Engineer: The surface this binder covers is a mostly helical face of an anti-anti-sigma factor from Oxalobacteraceae, where hydrophobic side chains lie beside a cluster of arginines. The binder is a 68-residue minibinder that meets it with helices 1 and 3.

The target sequence is: MAESNPMLSIDALTFLTAHQALEQGAAAIRAGETVFDLGGVKAADSSGVALLLAWQRRARDAGHRLTFVNVPDNVQKLAALYGVDTLLPQA

The starting binder is: NIDKILDALGLLAEKLFAKIEDPGETVEDISKEMKDEIEDFIEEYGVEDEKEREKIRRAFENFIKALQ

Structure prediction before any mutation:
């Protein structure tokens, strides 16, 4: 249990699930998590980029630097296309 | 200034997701409202460099288009 990343339970970064995912990440940030493992994500759209940005802002407000691991390929490509990939540091 | 860009885009993303949870809000309605808020956020965060302002505008517009 201490070894699992709480964000691994997220299986979608999509428009319909985005607010639930945002609040789950916000809770993890409040609990002190500084690394989000997105390896459980099976479906993502452009709202995934918005999610990562919103999580980053929440972490910065809490005094943390948030990093991501196992970001889905399409989310990485969309972030680069939008010109915001430098705002989403990955481990 | 990357920190100001993160603040602006992150806040806009959070407002977008909060509006989706509101009854009666659509992505179309939200994107119309957020176009006006882009300029307000740019002014609020004091972004002075016109190239950085355009970068924020383009990133947000691309993000909104992708959500639709």
């Amino acid at each position: 249990m201490a070894e699992s990343n709480p964000m691994l339970s997220i299986d979608a970064l999509t428009f319909l699930t985005a607010h639930q995912a945002l609040e789950q990440g916000a809770a993890a940030i409040r609990a002190g998590e500084t690394v989000f493992d997105l390896g459980g994500v099976k479906a993502a759209d452009s709202s995934g980029v918005a999610l990562l940005l919103a999580w980053q802002r929440r972490a910065r407000d809490a005094g943390h630097r948030l990093t991501f691991v196992n970001v889905p390929d399409n989310v990485q490509k969309l972030a680069a296309l939008y010109g915001v990939d430098t705002l989403l540091p990955q481990a | 200034n990357i920190d100001k860009i993160l603040d602006a885009l992150g806040l806009l993303a959070e407002k977008l997701f909060a509006k989706i949870e509101d009854p009666g809000e659509t992505v179309e309605d939200i994107s119309k409202e957020m176009k006006d808020e882009i300029e307000d956020f740019i002014e609020e965060y004091g972004v002075e460099d016109e190239k950085e302002r355009e970068k924020i505008r383009r990133a947000f517009e691309n993000f909104i288009k992708a959500l639709q």

Analyst: All structures and binding outcomes here are computed predictions, and none is measured in an experiment.

Engineer: Would ordering D7R give me a better binder than I have now?

Analyst: No, the prediction is an equivalent binder. Asp7, on binder helix 1, forms a salt bridge with target Arg60 but sits near the like charge of target Asp61. Arginine pairs with Asp61 instead, so the exchange may simply break even. The start remains the running best.

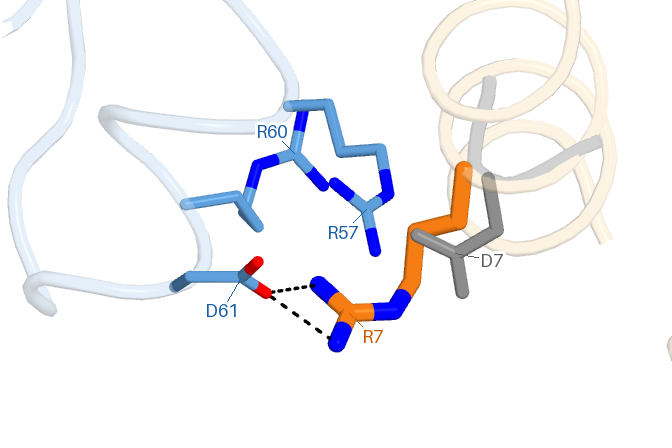
D7R beside target Arg57, Arg60 and Asp61, with the old side chain gray, the new one orange and target residues blue. Each close-up shows one of several predicted models, with close polar atoms joined by dashes; only those that persist from model to model count as bonds in the text.

Engineer: Is the binder worse after E14M than the running best is?

Analyst: Yes, it is predicted to bind far worse. Glu14, on binder helix 1, forms salt bridges with target Arg57 and Arg58. The mutant cannot be placed reliably on the target, plausibly because neutral methionine cannot replace that charge pairing.

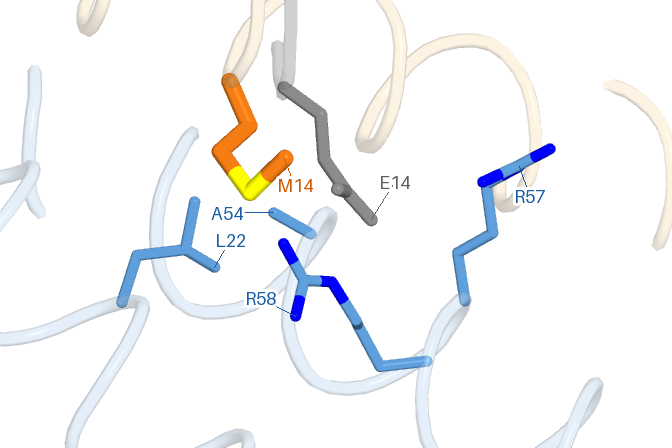
E14M laid onto the earlier design's pose, near target Leu22, Ala54, Arg57 and Arg58.

Engineer: Does the L67S mutant still hold onto the target as well as before?

Analyst: Yes, about as well in the model. Leu67, near the end of binder helix 3, rests against target Phe15, and the small, polar serine still does. A large hydrophobic side chain seems unnecessary here, though with no gain, leucine stays.

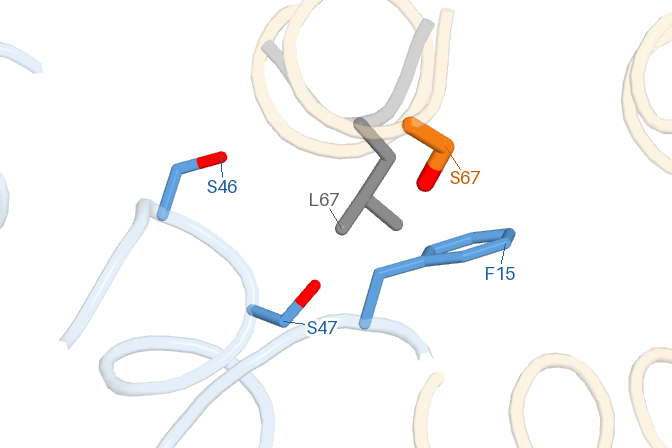
L67S with target Phe15, Ser46 and Ser47.

Engineer: Assess whether N62W damages binding to the target.

Analyst: It doesn't; predicted binding is stable. Asn62, on binder helix 3, lies against target Tyr82, and tryptophan extends the contact to target Leu81. The wider coverage brings no evident benefit, and the substitution is dropped.

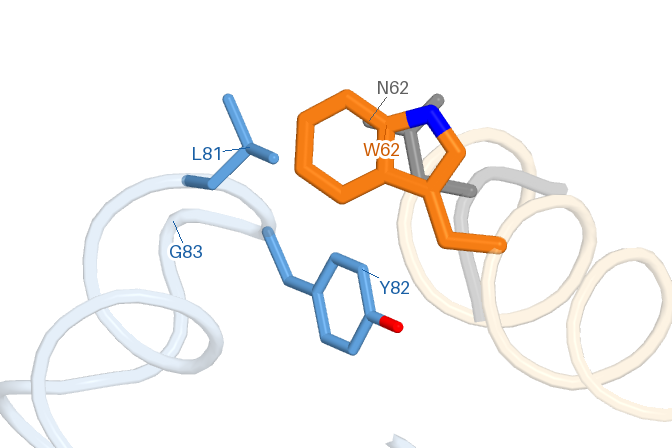
N62W with target Leu81, Tyr82 and Gly83.

Engineer: What would you expect I2K to do to the strength of binding, if anything?

Analyst: I expect it to strengthen binding. At the start of binder helix 1, isoleucine and lysine both contact target Leu87, while elsewhere binder Phe17 gains contact with target Phe15. Lysine may keep a hydrocarbon contact while offering its charge to water, but the cause is uncertain. This mutant becomes the running best.

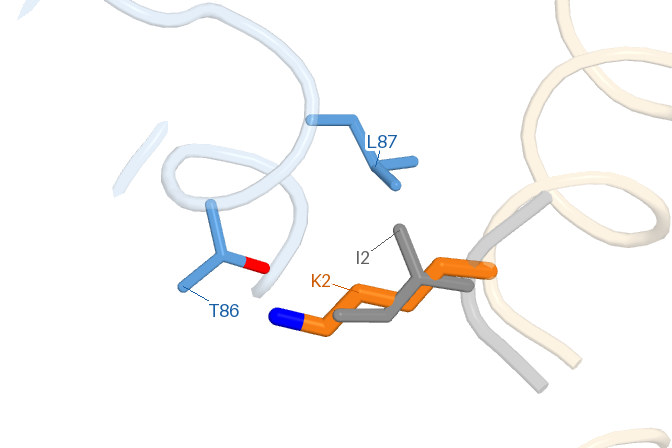
I2K with target Thr86 and Leu87.

Engineer: Would adding E37D give me a better binder?

Analyst: No, an equivalent one, by the prediction. Position 37 is on binder helix 2, where neither acid makes lasting contact with the target. The salt bridge from binder Asp7 to target Arg60 disappears without apparent cost, suggesting it contributes little. Glu37 stays.

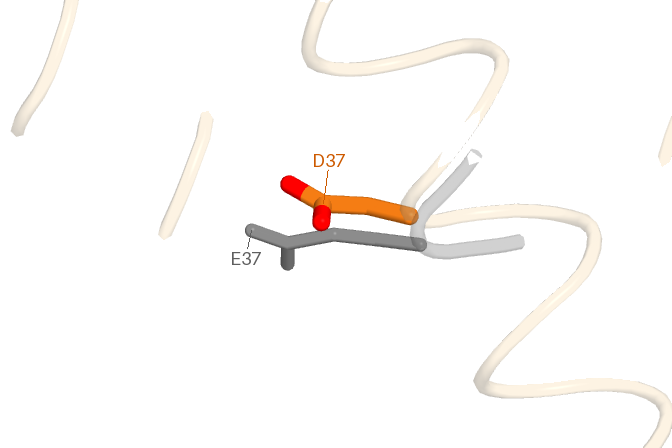
E37D, with no target residue close enough to draw.

Engineer: Is the L6G mutant a worse binder than the running best?

Analyst: No, its modelled binding is about the same. Leu6, on binder helix 1, nestles against target Leu53, Gln56 and Arg57, whereas glycine only grazes target Leu87. Binder Asp3 also loses a salt bridge to target Arg60, while binder Asp7 escapes the like charge of target Asp61. The contacts don't explain why losing so much is tolerated. Leucine is retained.

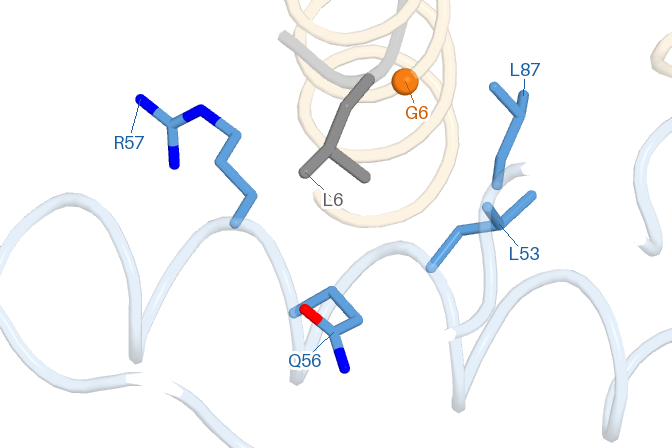
L6G with target Leu53, Gln56, Arg57 and Leu87.

Engineer: Does the E14W mutant hold onto the target as well as the running best?

Analyst: No, it is predicted to hold on far less well. Binder Glu14 touches target Leu22 besides pairing with target Arg57 and Arg58. With tryptophan, no dependable bound arrangement emerges, which suggests that aromatic bulk is no substitute for the negative charge.

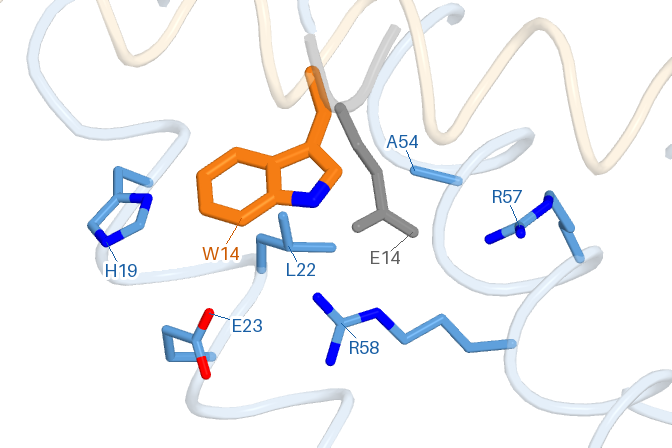
E14W laid onto the earlier design's pose, with target residues including Leu22, Arg57 and Arg58.

Engineer: Assess whether E14R damages binding.

Analyst: It does; predicted binding suffers greatly, and the binder's placement is again uncertain. Arginine would bring a positive charge up to target Arg57 and Arg58. Repulsion may contribute, but the loss shared with methionine and tryptophan is the carboxylate. The binder keeps Glu14.

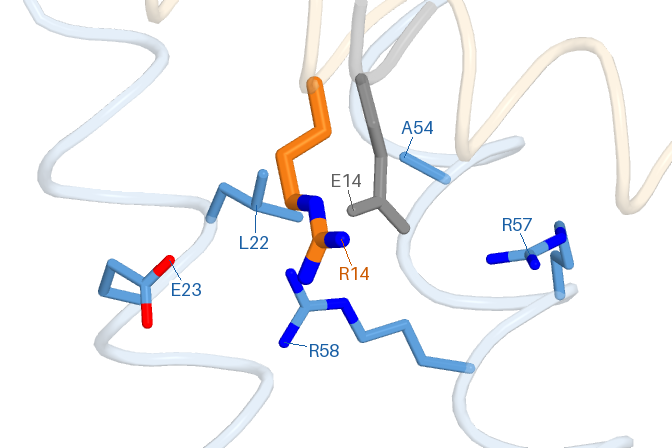
E14R laid onto the earlier design's pose, with target residues including Glu23, Arg57 and Arg58.

Engineer: What would you expect E21Q to do to binding strength?

Analyst: Probably nothing, going by the prediction. Glu21, on binder helix 1, leans on target His19. Glutamine keeps that contact and adds a hydrogen bond to the histidine, so the charge here appears dispensable. The running best is unchanged.

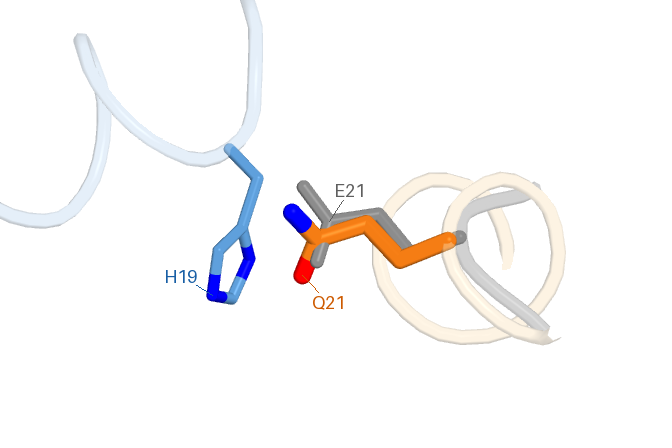
E21Q with target His19.

Engineer: Would ordering L9H give me a better binder than I have now?

Analyst: No, it is computed to be equivalent. Leu9, on binder helix 1, contacts target Leu53, and histidine reaches target Val84 as well. Meanwhile binder Leu6 gains contact with target Arg60, and binder Lys2 loses target Leu87. These shifts may offset each other, and Leu9 stays.

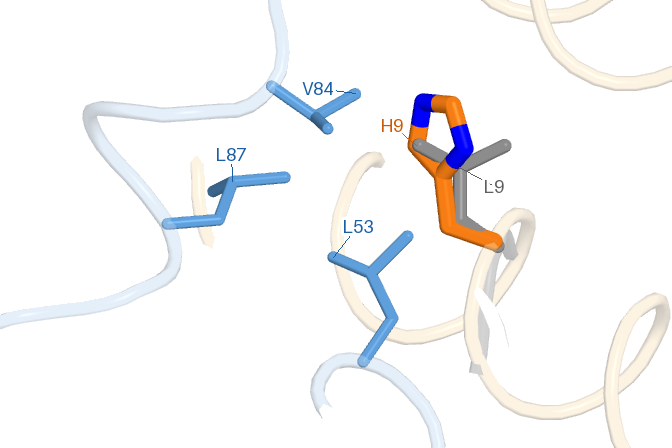
L9H with target Leu53, Val84 and Leu87.

Engineer: Is the binder worse after F17N?

Analyst: Yes, it is predicted to bind far worse. Phe17, on binder helix 1, fits against target Phe15, Ala18, Ala50 and Leu51. The mutant has no trustworthy docked position, probably because small, polar asparagine cannot cover that hydrophobic patch. Phenylalanine stays.

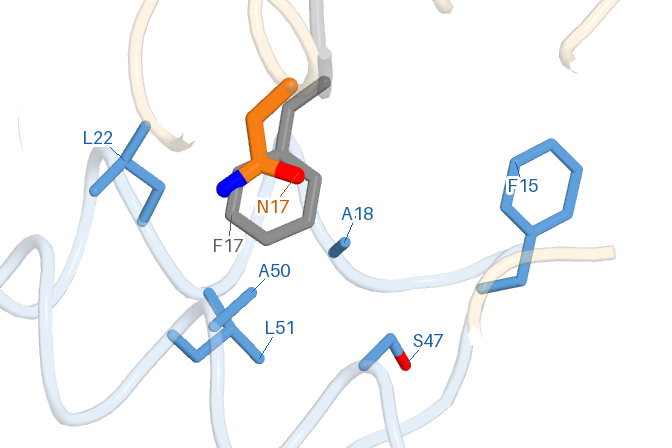
F17N with target residues including Phe15, Ala18, Ala50 and Leu51.

Engineer: Does the N1S mutant still hold on as well as before?

Analyst: Yes, and even better in the prediction. Neither asparagine nor serine, in the loop at the binder's amino terminus, stays in contact with the target, though binder Leu6 gains contact with target Leu87. Serine often caps a helix and might help settle helix 1, but the contacts don't establish that. N1S joins I2K in the running best.

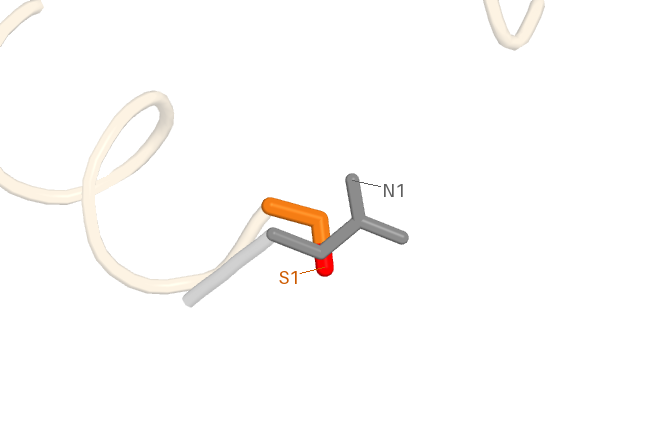
N1S, with no target residue near enough to show.

Engineer: Assess whether A59V damages binding to the target.

Analyst: It doesn't; predicted binding improves greatly. Ala59, on binder helix 3, only brushes target Tyr82 and Val84, while valine sits snugly against both. Its extra methyl groups likely fill a hydrophobic gap, outweighing the contacts that binder Leu16 and Phe17 lose with target Phe15. A59V is carried forward too.

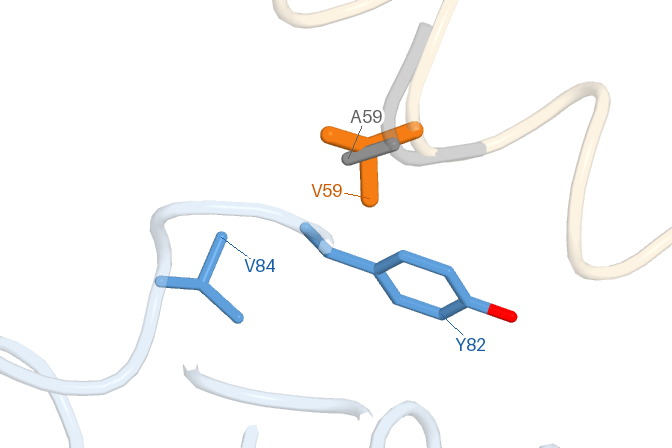
A59V with target Tyr82 and Val84.

Engineer: What would you expect L16Y to do to binding, if anything?

Analyst: I expect it to weaken binding greatly. On binder helix 1, leucine and tyrosine alike scarcely reach target Phe15. Elsewhere, binder Leu6 loses target Arg60 and Leu87, and binder Glu14 loses target Leu22, although binder Asp7 gains a salt bridge to target Arg57. The bulkier ring may disturb how the helix sits. Leu16 stays.

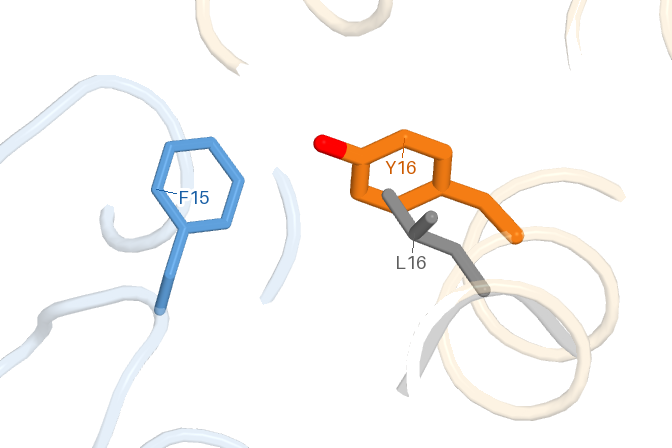
L16Y with target Phe15.

Engineer: Would ordering D3E give me a better binder?

Analyst: No, the prediction is a worse binder. Asp3, early in binder helix 1, makes only glancing contact with target Arg60, as does the longer glutamate. The contacts leave this decline unexplained, and aspartate is retained.

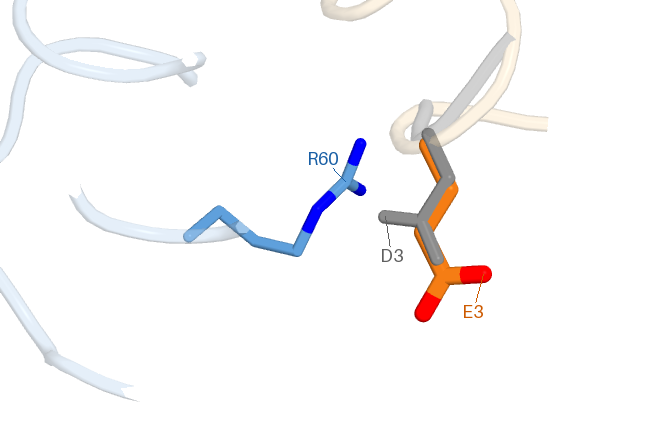
D3E with target Arg60.

Engineer: Is the binder worse after E21P than the running best is?

Analyst: Yes, its modelled binding is far worse. Proline gives up the contact of binder Glu21 with target His19. Binder Phe17, Ile20 and Val59 also lose target His19, Phe15 and Val84, respectively, while binder Phe17 and Met34 pick up target Phe15 and binder Lys55 meets target Val84. Since glutamine is tolerated here, the likely problem is proline distorting helix 1 and shifting the interface.

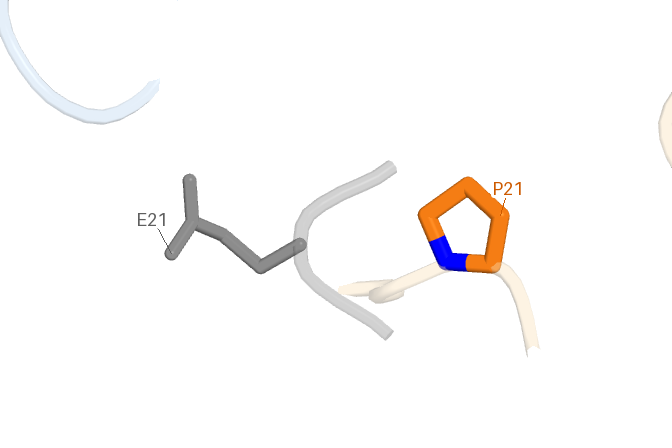
E21P, with the old binder laid onto the new pose and no target residue close enough to draw.

Engineer: Which design is best overall?

Analyst: N1S+I2K+A59V, which is predicted to bind far better than the start and has a confidently modelled interface.

Its sequence is: SKDKILDALGLLAEKLFAKIEDPGETVEDISKEMKDEIEDFIEEYGVEDEKEREKIRRVFENFIKALQ

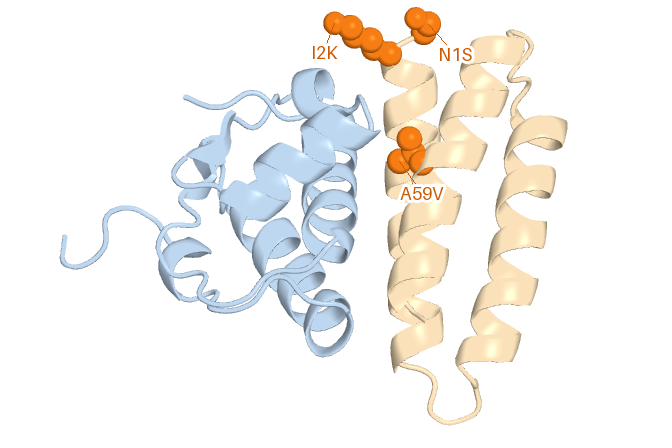
The whole final complex, with the target pale blue, the binder pale orange and the side chains of N1S+I2K+A59V as orange spheres.

Engineer: What does this target want from a binder?

Analyst: The predictions favor glutamate at binder position 14, facing target Arg57 and Arg58, and a large hydrophobic side chain like phenylalanine at 17, over target Ala18, Ala50 and Leu51. At 59 they prefer valine to alanine against target Tyr82 and Val84. Binder Phe63 covers target Val49, Ala50, Leu53 and Tyr82, though no mutant tests its importance.

For less clear reasons, they also favor Ser1, Lys2 and Asp3 at the binder's amino terminus. Binder positions 6, 7, 9, 37, 62 and 67 each tolerate the one substitution tried, and 21 accepts glutamine, so an extra contact alone need not help. The predictions argue against removing the charge at 14, or placing a small polar residue at 17, tyrosine at 16 or proline at 21.